# Designing a minibinder against a phage repressor-like protein

The target was a bacteriophage CI repressor N-terminal domain-containing protein from Mycobacteriaceae.

Target sequence: MTTTYQIRWIPQAVENLLHNHDIQTRNELAKVLGVGRSTVYDAFDDDWSGNASIKVLAAMAGHFRVPLARLVTEPGRR

Starting binder, 72 residues: SIFRSFIDKATELPKSLDPTEFVIKLAELDDEFEDIMDAISSDDDSSSDDLEEYNEVKQYFQKAVVDAIDSD

The predicted pose of the binder on its target:
């Protein structure tokens, strides 16, 4: 099995969620989630796009209590 | 083997868990796996077999996340 599976953030959904919680920057998000800044900067570009790591996805879903499917897309599953 | 033990741990996570809780617990297993693999690789006689098994565990975890997303 050589095919890599990538889960990607939905940038507008992420931005809307964070805006509702008064979070505007990746640094603010890192403080809110209690994770390192580099962890969040590696997961998100400045437009909230990027590859969703398991660690950051779990932190987002657990802290904000939103369905996983609201935050990310799956390439070509269905 | 250590690789199989982590796949077993992920497989034994209750399927009745809320998808968010499932992914949270899987992220904890992923962190533990990476810590152990860092400790092992420091004294290492690395081989392509170990890299392949490492990648199989990571792909299994990724697939489990995708399945949780589909059930949510």
């Amino acid at each position: 099995m050589t095919t890599t599976y990538q889960i990607r953030w939905i940038p507008q959904a992420v931005e809307n969620l964070l805006h509702n919680h008064d979070i505007q920057t990746r640094n603010e998000l890192a403080k809110v989630l209690g994770v390192g800044r580099s962890t969040v900067y590696d997961a998100f570009d400045d437009d909230w796009s990027g590859n969703a790591s398991i660690k950051v996805l779990a932190a987002m879903a657990g802290h904000f209590r939103v369905p996983l499917a609201r935050l990310v897309t799956e390439p070509g599953r269905r | 083997s250590i690789f199989r033990s982590f796949i077993d741990k992920a497989t034994e996570l209750p399927k009745s868990l809320d998808p968010t809780e499932f992914v949270i617990k899987l992220a904890e297993l992923d962190d533990e796996f990476e810590d152990i693999m860092d400790a092992i690789s420091s004294d290492d006689d690395s081989s392509s077999d170990d890299l392949e098994e490492y990648n199989e565990v990571k792909q299994y975890f990724q697939k489990a996340v995708v399945d949780a997303i589909d059930s949510d």

All structures and binding outcomes here were computed, and none was measured.

## Helices 2 and 3

The first mutant combined D30N, Q59N and Q62L. Binder Asp30 and Gln59 had grazed target Ile54 and Thr3, respectively, while Gln62 hydrogen-bonded to the target's Tyr5 backbone. The variant showed essentially unchanged predicted binding and was not kept. Leu62 traded that bond for packing against target Ile7 and Ile54, and Asn59 bonded to the Thr3 and Tyr5 backbone, so gains and losses may have cancelled.

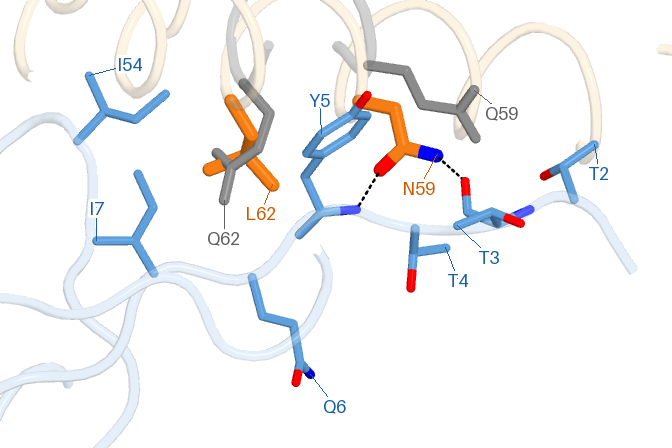
Q62L and Q59N near target Thr3, Tyr5, Ile7 and Ile54, with old side chains gray, new ones orange and target residues blue. In every panel, a dashed line is a polar contact in that particular model; the text follows the consensus of the predictions, so the two can differ.

Next came I24S, D30P, I69M and D70N. Binder Ile24 had touched target Ala58, Ile69 had rested on Ile7, Leu68, Ala69 and Glu74, and Asp70 had sat near the like-charged Glu74. Under these substitutions, predicted affinity fell sharply. No reliable complex emerged; proline, which disrupts helices, was one suspect.

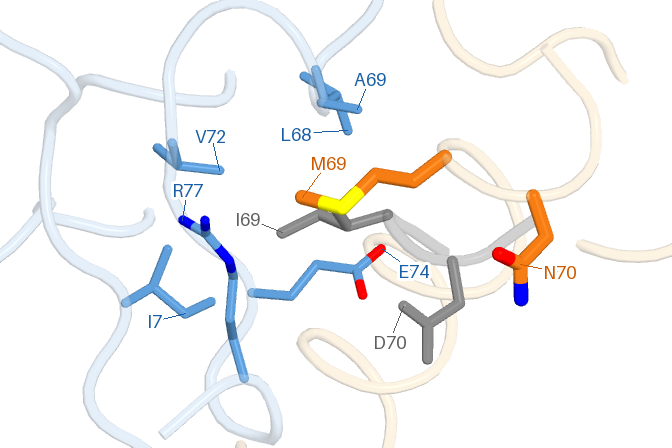
I69M and D70N near target Ile7, Leu68, Ala69 and Glu74.

D18W, T20Y, I24L and D72M followed. Binder Asp18 had no steady partner, Thr20 met target Ala61, and Asp72 touched Pro67 and bonded to the Leu68 backbone. This variant's modelled grip was far looser. Its placement was uncertain, leaving no contacts to explain the loss.

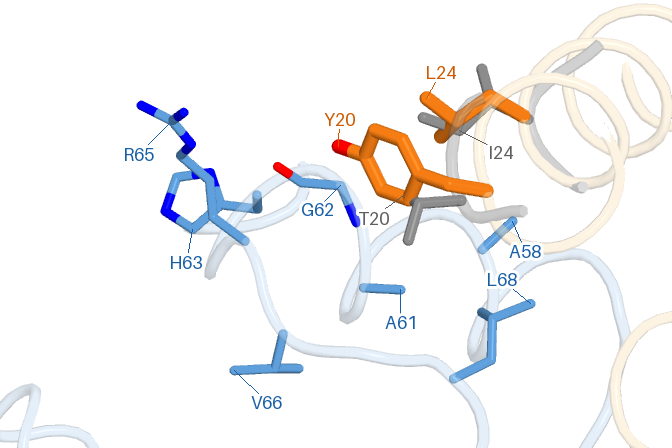
T20Y and I24L near target Ala58, Ala61 and Gly62.

Another mutant carried A27I, F61E and I69V. Binder Ala27 had rested against target Ile54, which Phe61 only brushed, and Ile69 had lain by target Leu68. With these substitutions, the predicted association deteriorated badly. No convincing arrangement was found; replacing an aromatic residue with a charged one may have disturbed the binder's core.

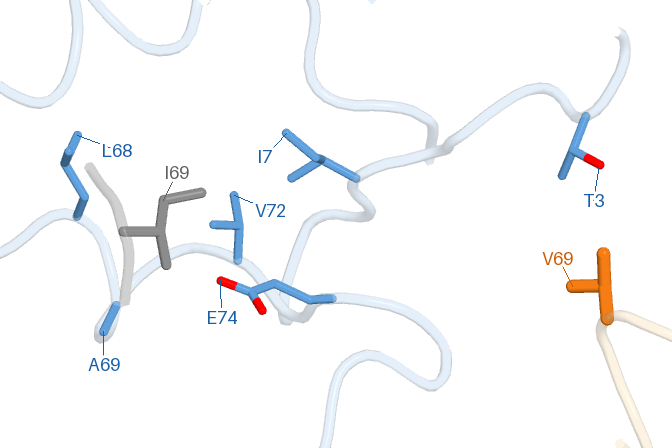
I69V, laid onto the earlier design's pose, near target Ile7, Leu68 and Ala69.

I24M, V66K and D72G altered the binder residues touching, in turn, target Ala58; Tyr5, Ile7 and Glu74; and Pro67 and Leu68. Honestly, the prediction looked like a wash, and the parent sequence stayed. Met24 still met Ala58, Lys66 kept only Tyr5, and Gly72 lost contact. A new bond from binder Gln59 to the Tyr5 backbone perhaps compensated.

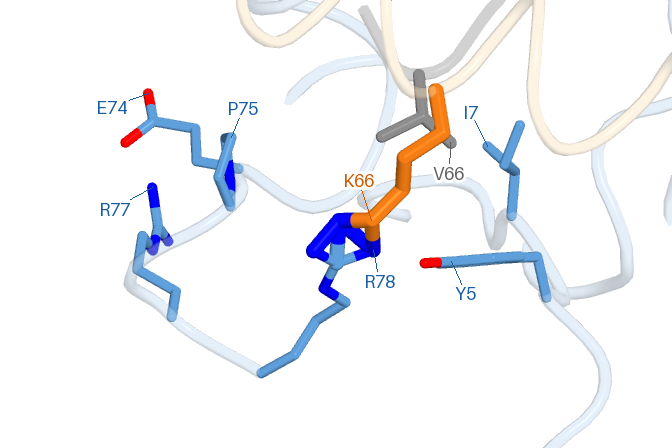
V66K near target Tyr5, Ile7 and Glu74.

I24R, V66L and I69V revisited the binder's contact with target Ala58 and the neighboring pair that shared Ile7 and Glu74. According to the prediction, this variant bound better, and it became the parent sequence. Arg24 kept Ala58, Leu66 kept Tyr5, Ile7 and Glu74, and Val69 lay against target Leu68, Ala69 and Val72. Binder Ala27 also reached Lys55, and Gln59 reached Thr4 and Tyr5. A longer side chain at 66 and a shorter one at 69 may have seated the helix better, though neither was tested alone.

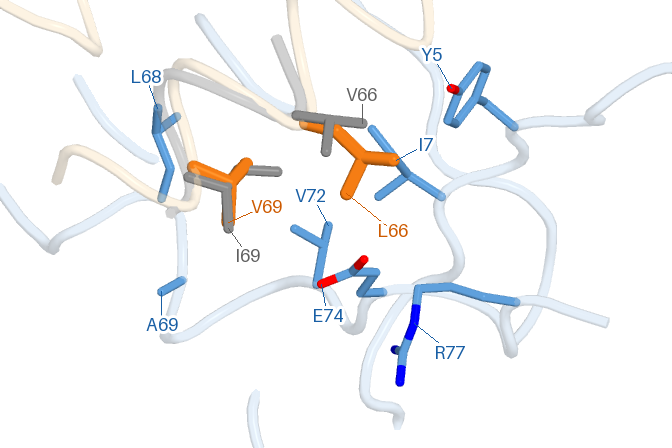
I69V and V66L near target Tyr5, Ile7, Leu68 and Val72.

## The binder's C-terminal end

R24Y, K63I and D72M replaced binder residues that touched target Ala58, Tyr5 and the Pro67–Leu68 pair, respectively. The variant showed reduced predicted binding. Tyr24 gained a bond to the Ala58 backbone and Ile63 kept Tyr5, but Met72 held only Pro67. Losing the Leu68 backbone bond may have contributed, although the earlier glycine mutant had tolerated that loss.

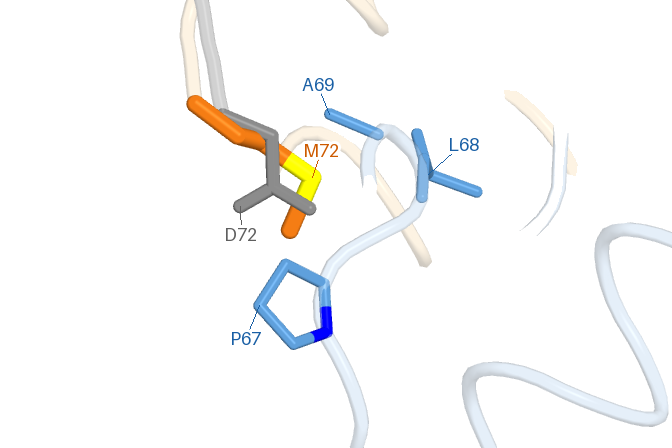
D72M near target Pro67 and Leu68.

In the mutant with D18P, A68V and D72Q, the outgoing binder Asp18 had no steady contact, Ala68 had skimmed target Leu68, and Asp72 had bonded to its backbone. Under these substitutions, predicted affinity held steady, and none was adopted. Gln72 bonded to the backbone of target Leu68 and Ala69, a gain possibly offset by lost packing at binder Arg24 and Val69.

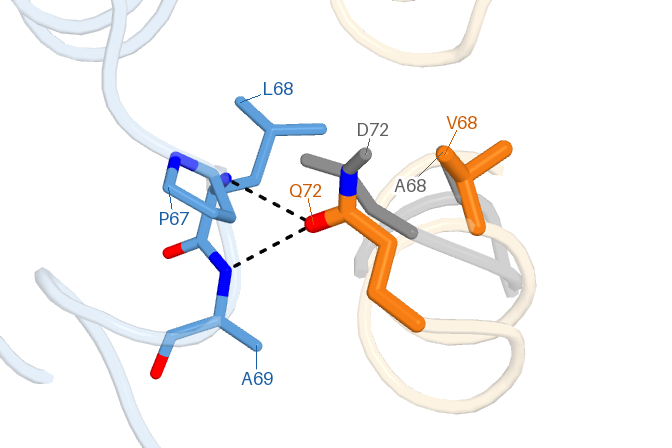
D72Q and A68V near target Pro67, Leu68 and Ala69.

Q62K, D70R and D72Q came next. Binder Gln62 now touched target Tyr5 and bonded to the Ile7 backbone, Asp70 still faced Glu74, and Asp72 held Pro67 and Leu68. The variant's predicted grip was tighter, making it the parent sequence. Lys62 lay along Tyr5 and Ile7, Gln72 preserved the Leu68 bond, and Arg70 formed a salt bridge with Glu74. Turning repulsion into attraction was a plausible reason, despite the nearby positive charge of target Arg77.

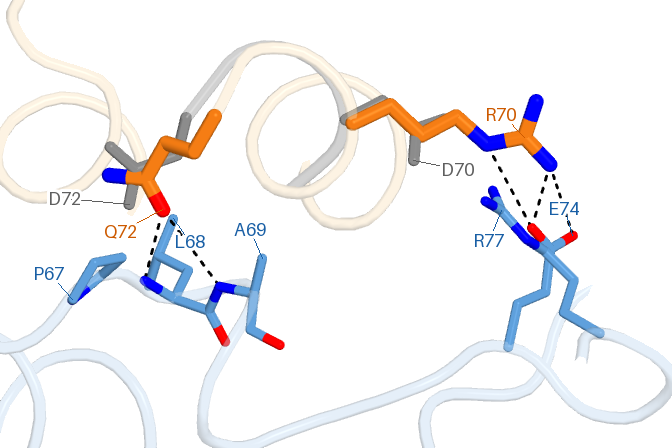
D72Q and D70R near target Pro67, Leu68, Glu74 and Arg77.

Of the residues changed by S46E, D49S, D50E and V69A, only binder Val69 had steadily touched the target, at Leu68, Ala69 and Val72. With these substitutions, the modelled association seemed to improve, and all were carried forward. The new alanine kept target Leu68 and Ala69 but released Val72, while binder Val23 left Ala58 and Asp30 left Ile54. Contacts alone did not explain the gain; alanine's preference for helices, or the distant substitutions, may have helped.

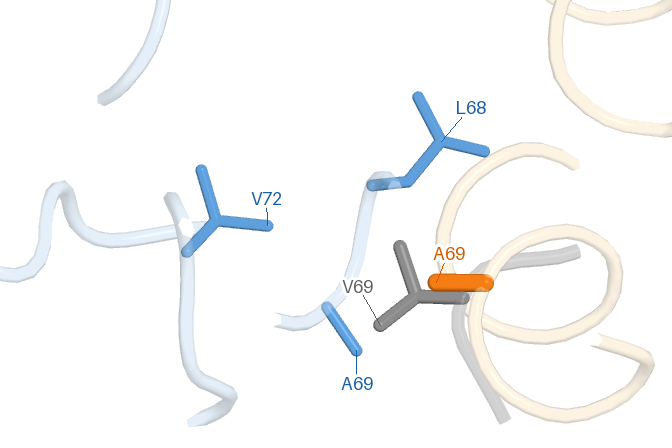
V69A near target Leu68, Ala69 and Val72.

## The central helical face and its surroundings

Q59V, K62Y, K63M and A68F all fell in helix 3. Binder Gln59, Lys62 and Lys63 had clustered around target Tyr5, with Gln59 bonding to its backbone, and Ala68 had grazed Leu68. Honestly, this mutant looked like a large step backward in predicted binding. It could not be placed reliably. Valine's side chain cannot hydrogen-bond, and the added rings may have caused crowding.

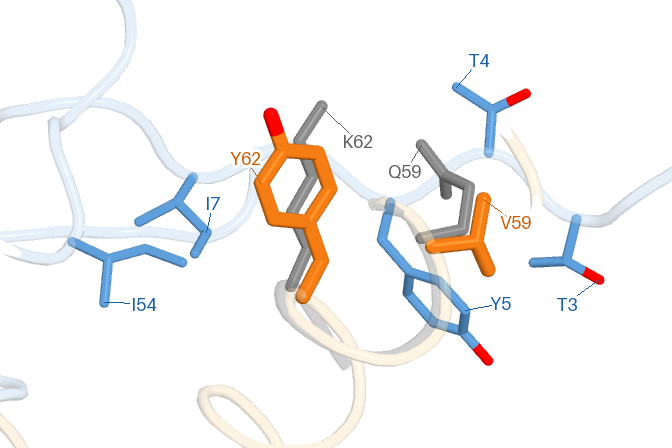
K62Y and Q59V, laid onto the earlier design's pose, near target Thr4, Tyr5 and Ile7.

F33V, A64V and S71N changed binder residues with no steady target contact. According to the prediction, the variant bound far worse than the parent sequence. No dependable complex formed, perhaps because the valines upset packing between the binder's own helices.

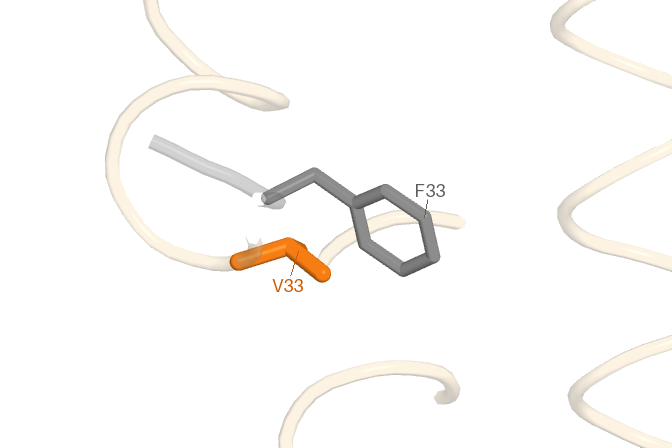
F33V, laid onto the earlier design's pose, with no target residue close enough to draw.

T20Y, A27V and D31N altered helix 2, where binder Thr20 met target Ala61, Ala27 touched Ile54 and Lys55, and Asp31 formed a salt bridge with Lys55. The variant showed greatly reduced predicted binding. Tyr20 added contacts with target Gly62 and Val66, and Val27 kept its partners, but Asn31 only brushed Lys55. Binder Val23 and Ala69 also slipped off target Leu68 and Ala69, respectively. The lost charge pair and a shift caused by added bulk were both plausible causes.

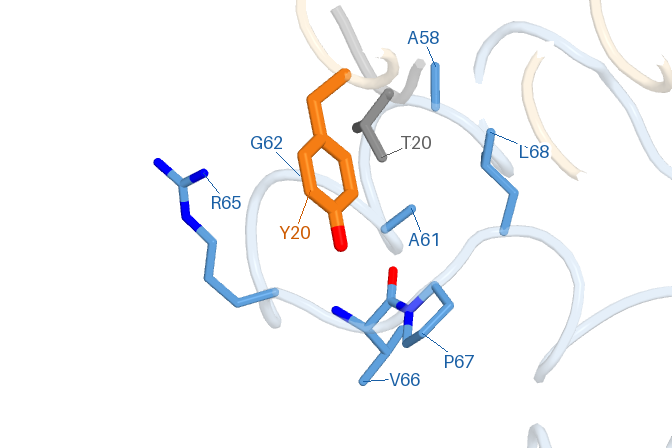
T20Y near target Ala61, Gly62 and Val66.

I2K, S16K, L51F and A69V included one contact residue, binder Ala69, which rested on target Leu68 and Ala69. Under these substitutions, predicted affinity went down. Val69 regained target Val72, and the contacts of binder Val23 with Ala58 and Asp30 with Ile54 returned. This mirrored the V69A mutant and suggested a preference for alanine, although both comparisons included distant substitutions.

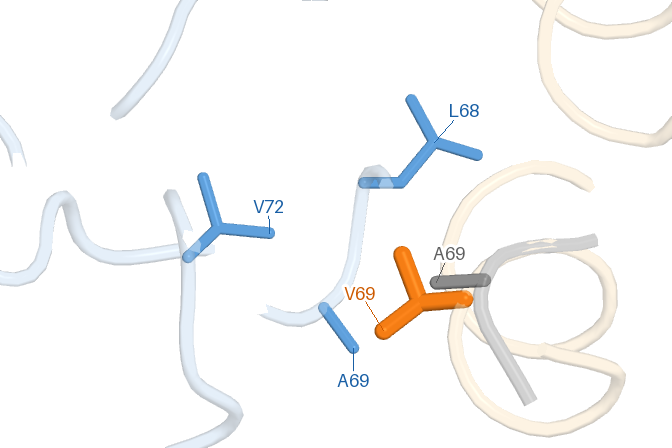
A69V near target Leu68, Ala69 and Val72.

## Around target Tyr5 and Ile7

D30N, Q59N and L66W replaced binder residues that skimmed target Ile54, held Thr4 and Tyr5, and rested on Tyr5, Ile7 and Glu74, respectively. The variant's modelled grip was looser. Both asparagines preserved the old contacts, but Trp66 left Tyr5 and Ile7 for the target stretch from Val72 to Pro75. Its ring was probably too large for the space leucine had occupied.

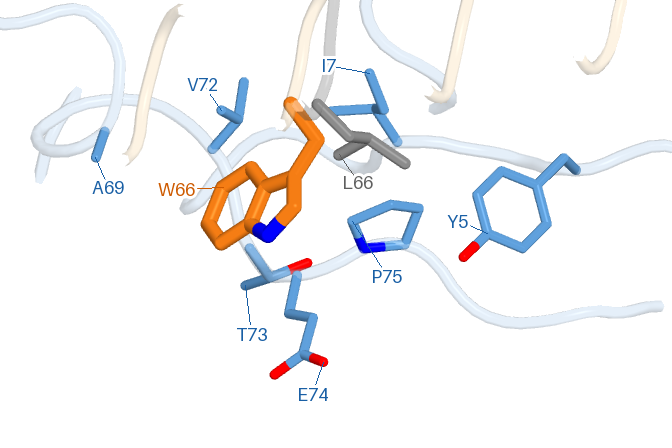
L66W near target Tyr5, Ile7 and Val72 through Pro75.

K62H, V65G and Q72M changed binder Lys62 on target Tyr5 and Ile7, Val65 on Ile7 and Ile54, and Gln72 on Pro67 and Leu68. With these substitutions, the predicted association deteriorated severely. The complex became uncertain; glycine likely removed hydrophobic packing and loosened the helix.

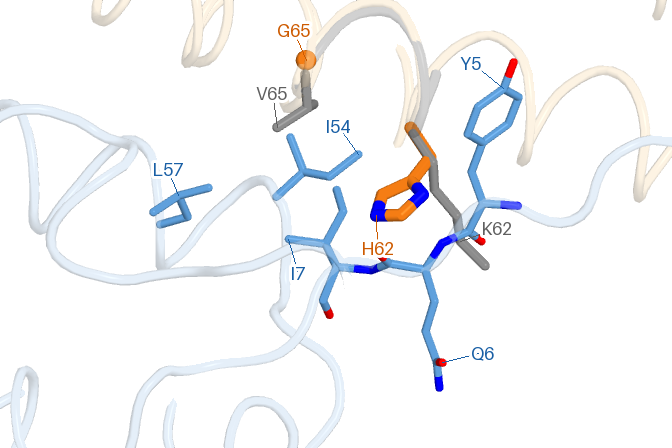
K62H and V65G, laid onto the earlier design's pose, near target Tyr5, Ile7 and Ile54.

## The whole interface

The best design carried I24R, S46E, D49S, D50E, Q62K, V66L, I69A, D70R and D72Q. It was predicted to bind far better than the starting binder, with a confidently modelled interface.

Final sequence: SIFRSFIDKATELPKSLDPTEFVRKLAELDDEFEDIMDAISSDDDESSSELEEYNEVKQYFKKAVLDAARSQ

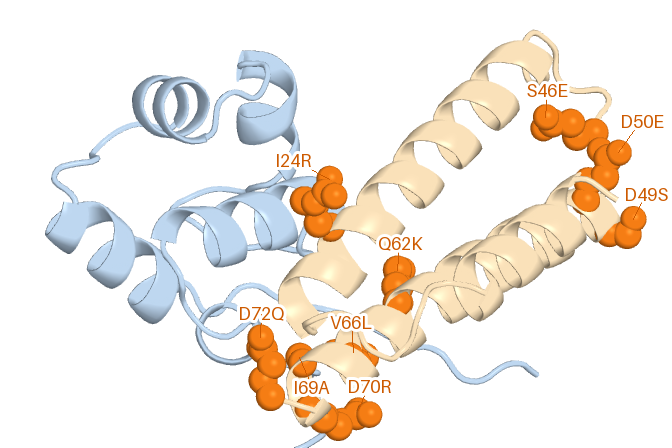
The final complex, with the target pale blue, the binder pale orange and side chains that differ from the start as orange spheres.

Because substitutions always came in groups, each preference remained an inference. The predictions favored a helix 3 with medium-sized hydrophobic residues, Val65 and Leu66, covering target Ile7, Ile54 and Tyr5. Beside them, binder Gln59 offered a hydrogen bond to the Tyr5 backbone, and the long chains of Lys62 and Lys63 lay against that tyrosine. Small Ala69 suited target Leu68 and Ala69, and polar Gln72 reached the Leu68 backbone.

On helix 2, the favored residues were compact Thr20 and Ala27 against target Ala61 and Ile54, Val23 against Leu68, and long Arg24 over Ala58. Complementary charges paired binder Asp31 with target Lys55 and binder Arg70 with target Glu74.

The predictions disfavored mutants with aromatic rings at binder positions 20, 24, 62 or 66, larger residues at 27, glycine at 65 or methionine at 72. They also argued against proline within a helix and against disturbing likely core residues such as binder Phe33 and Phe61.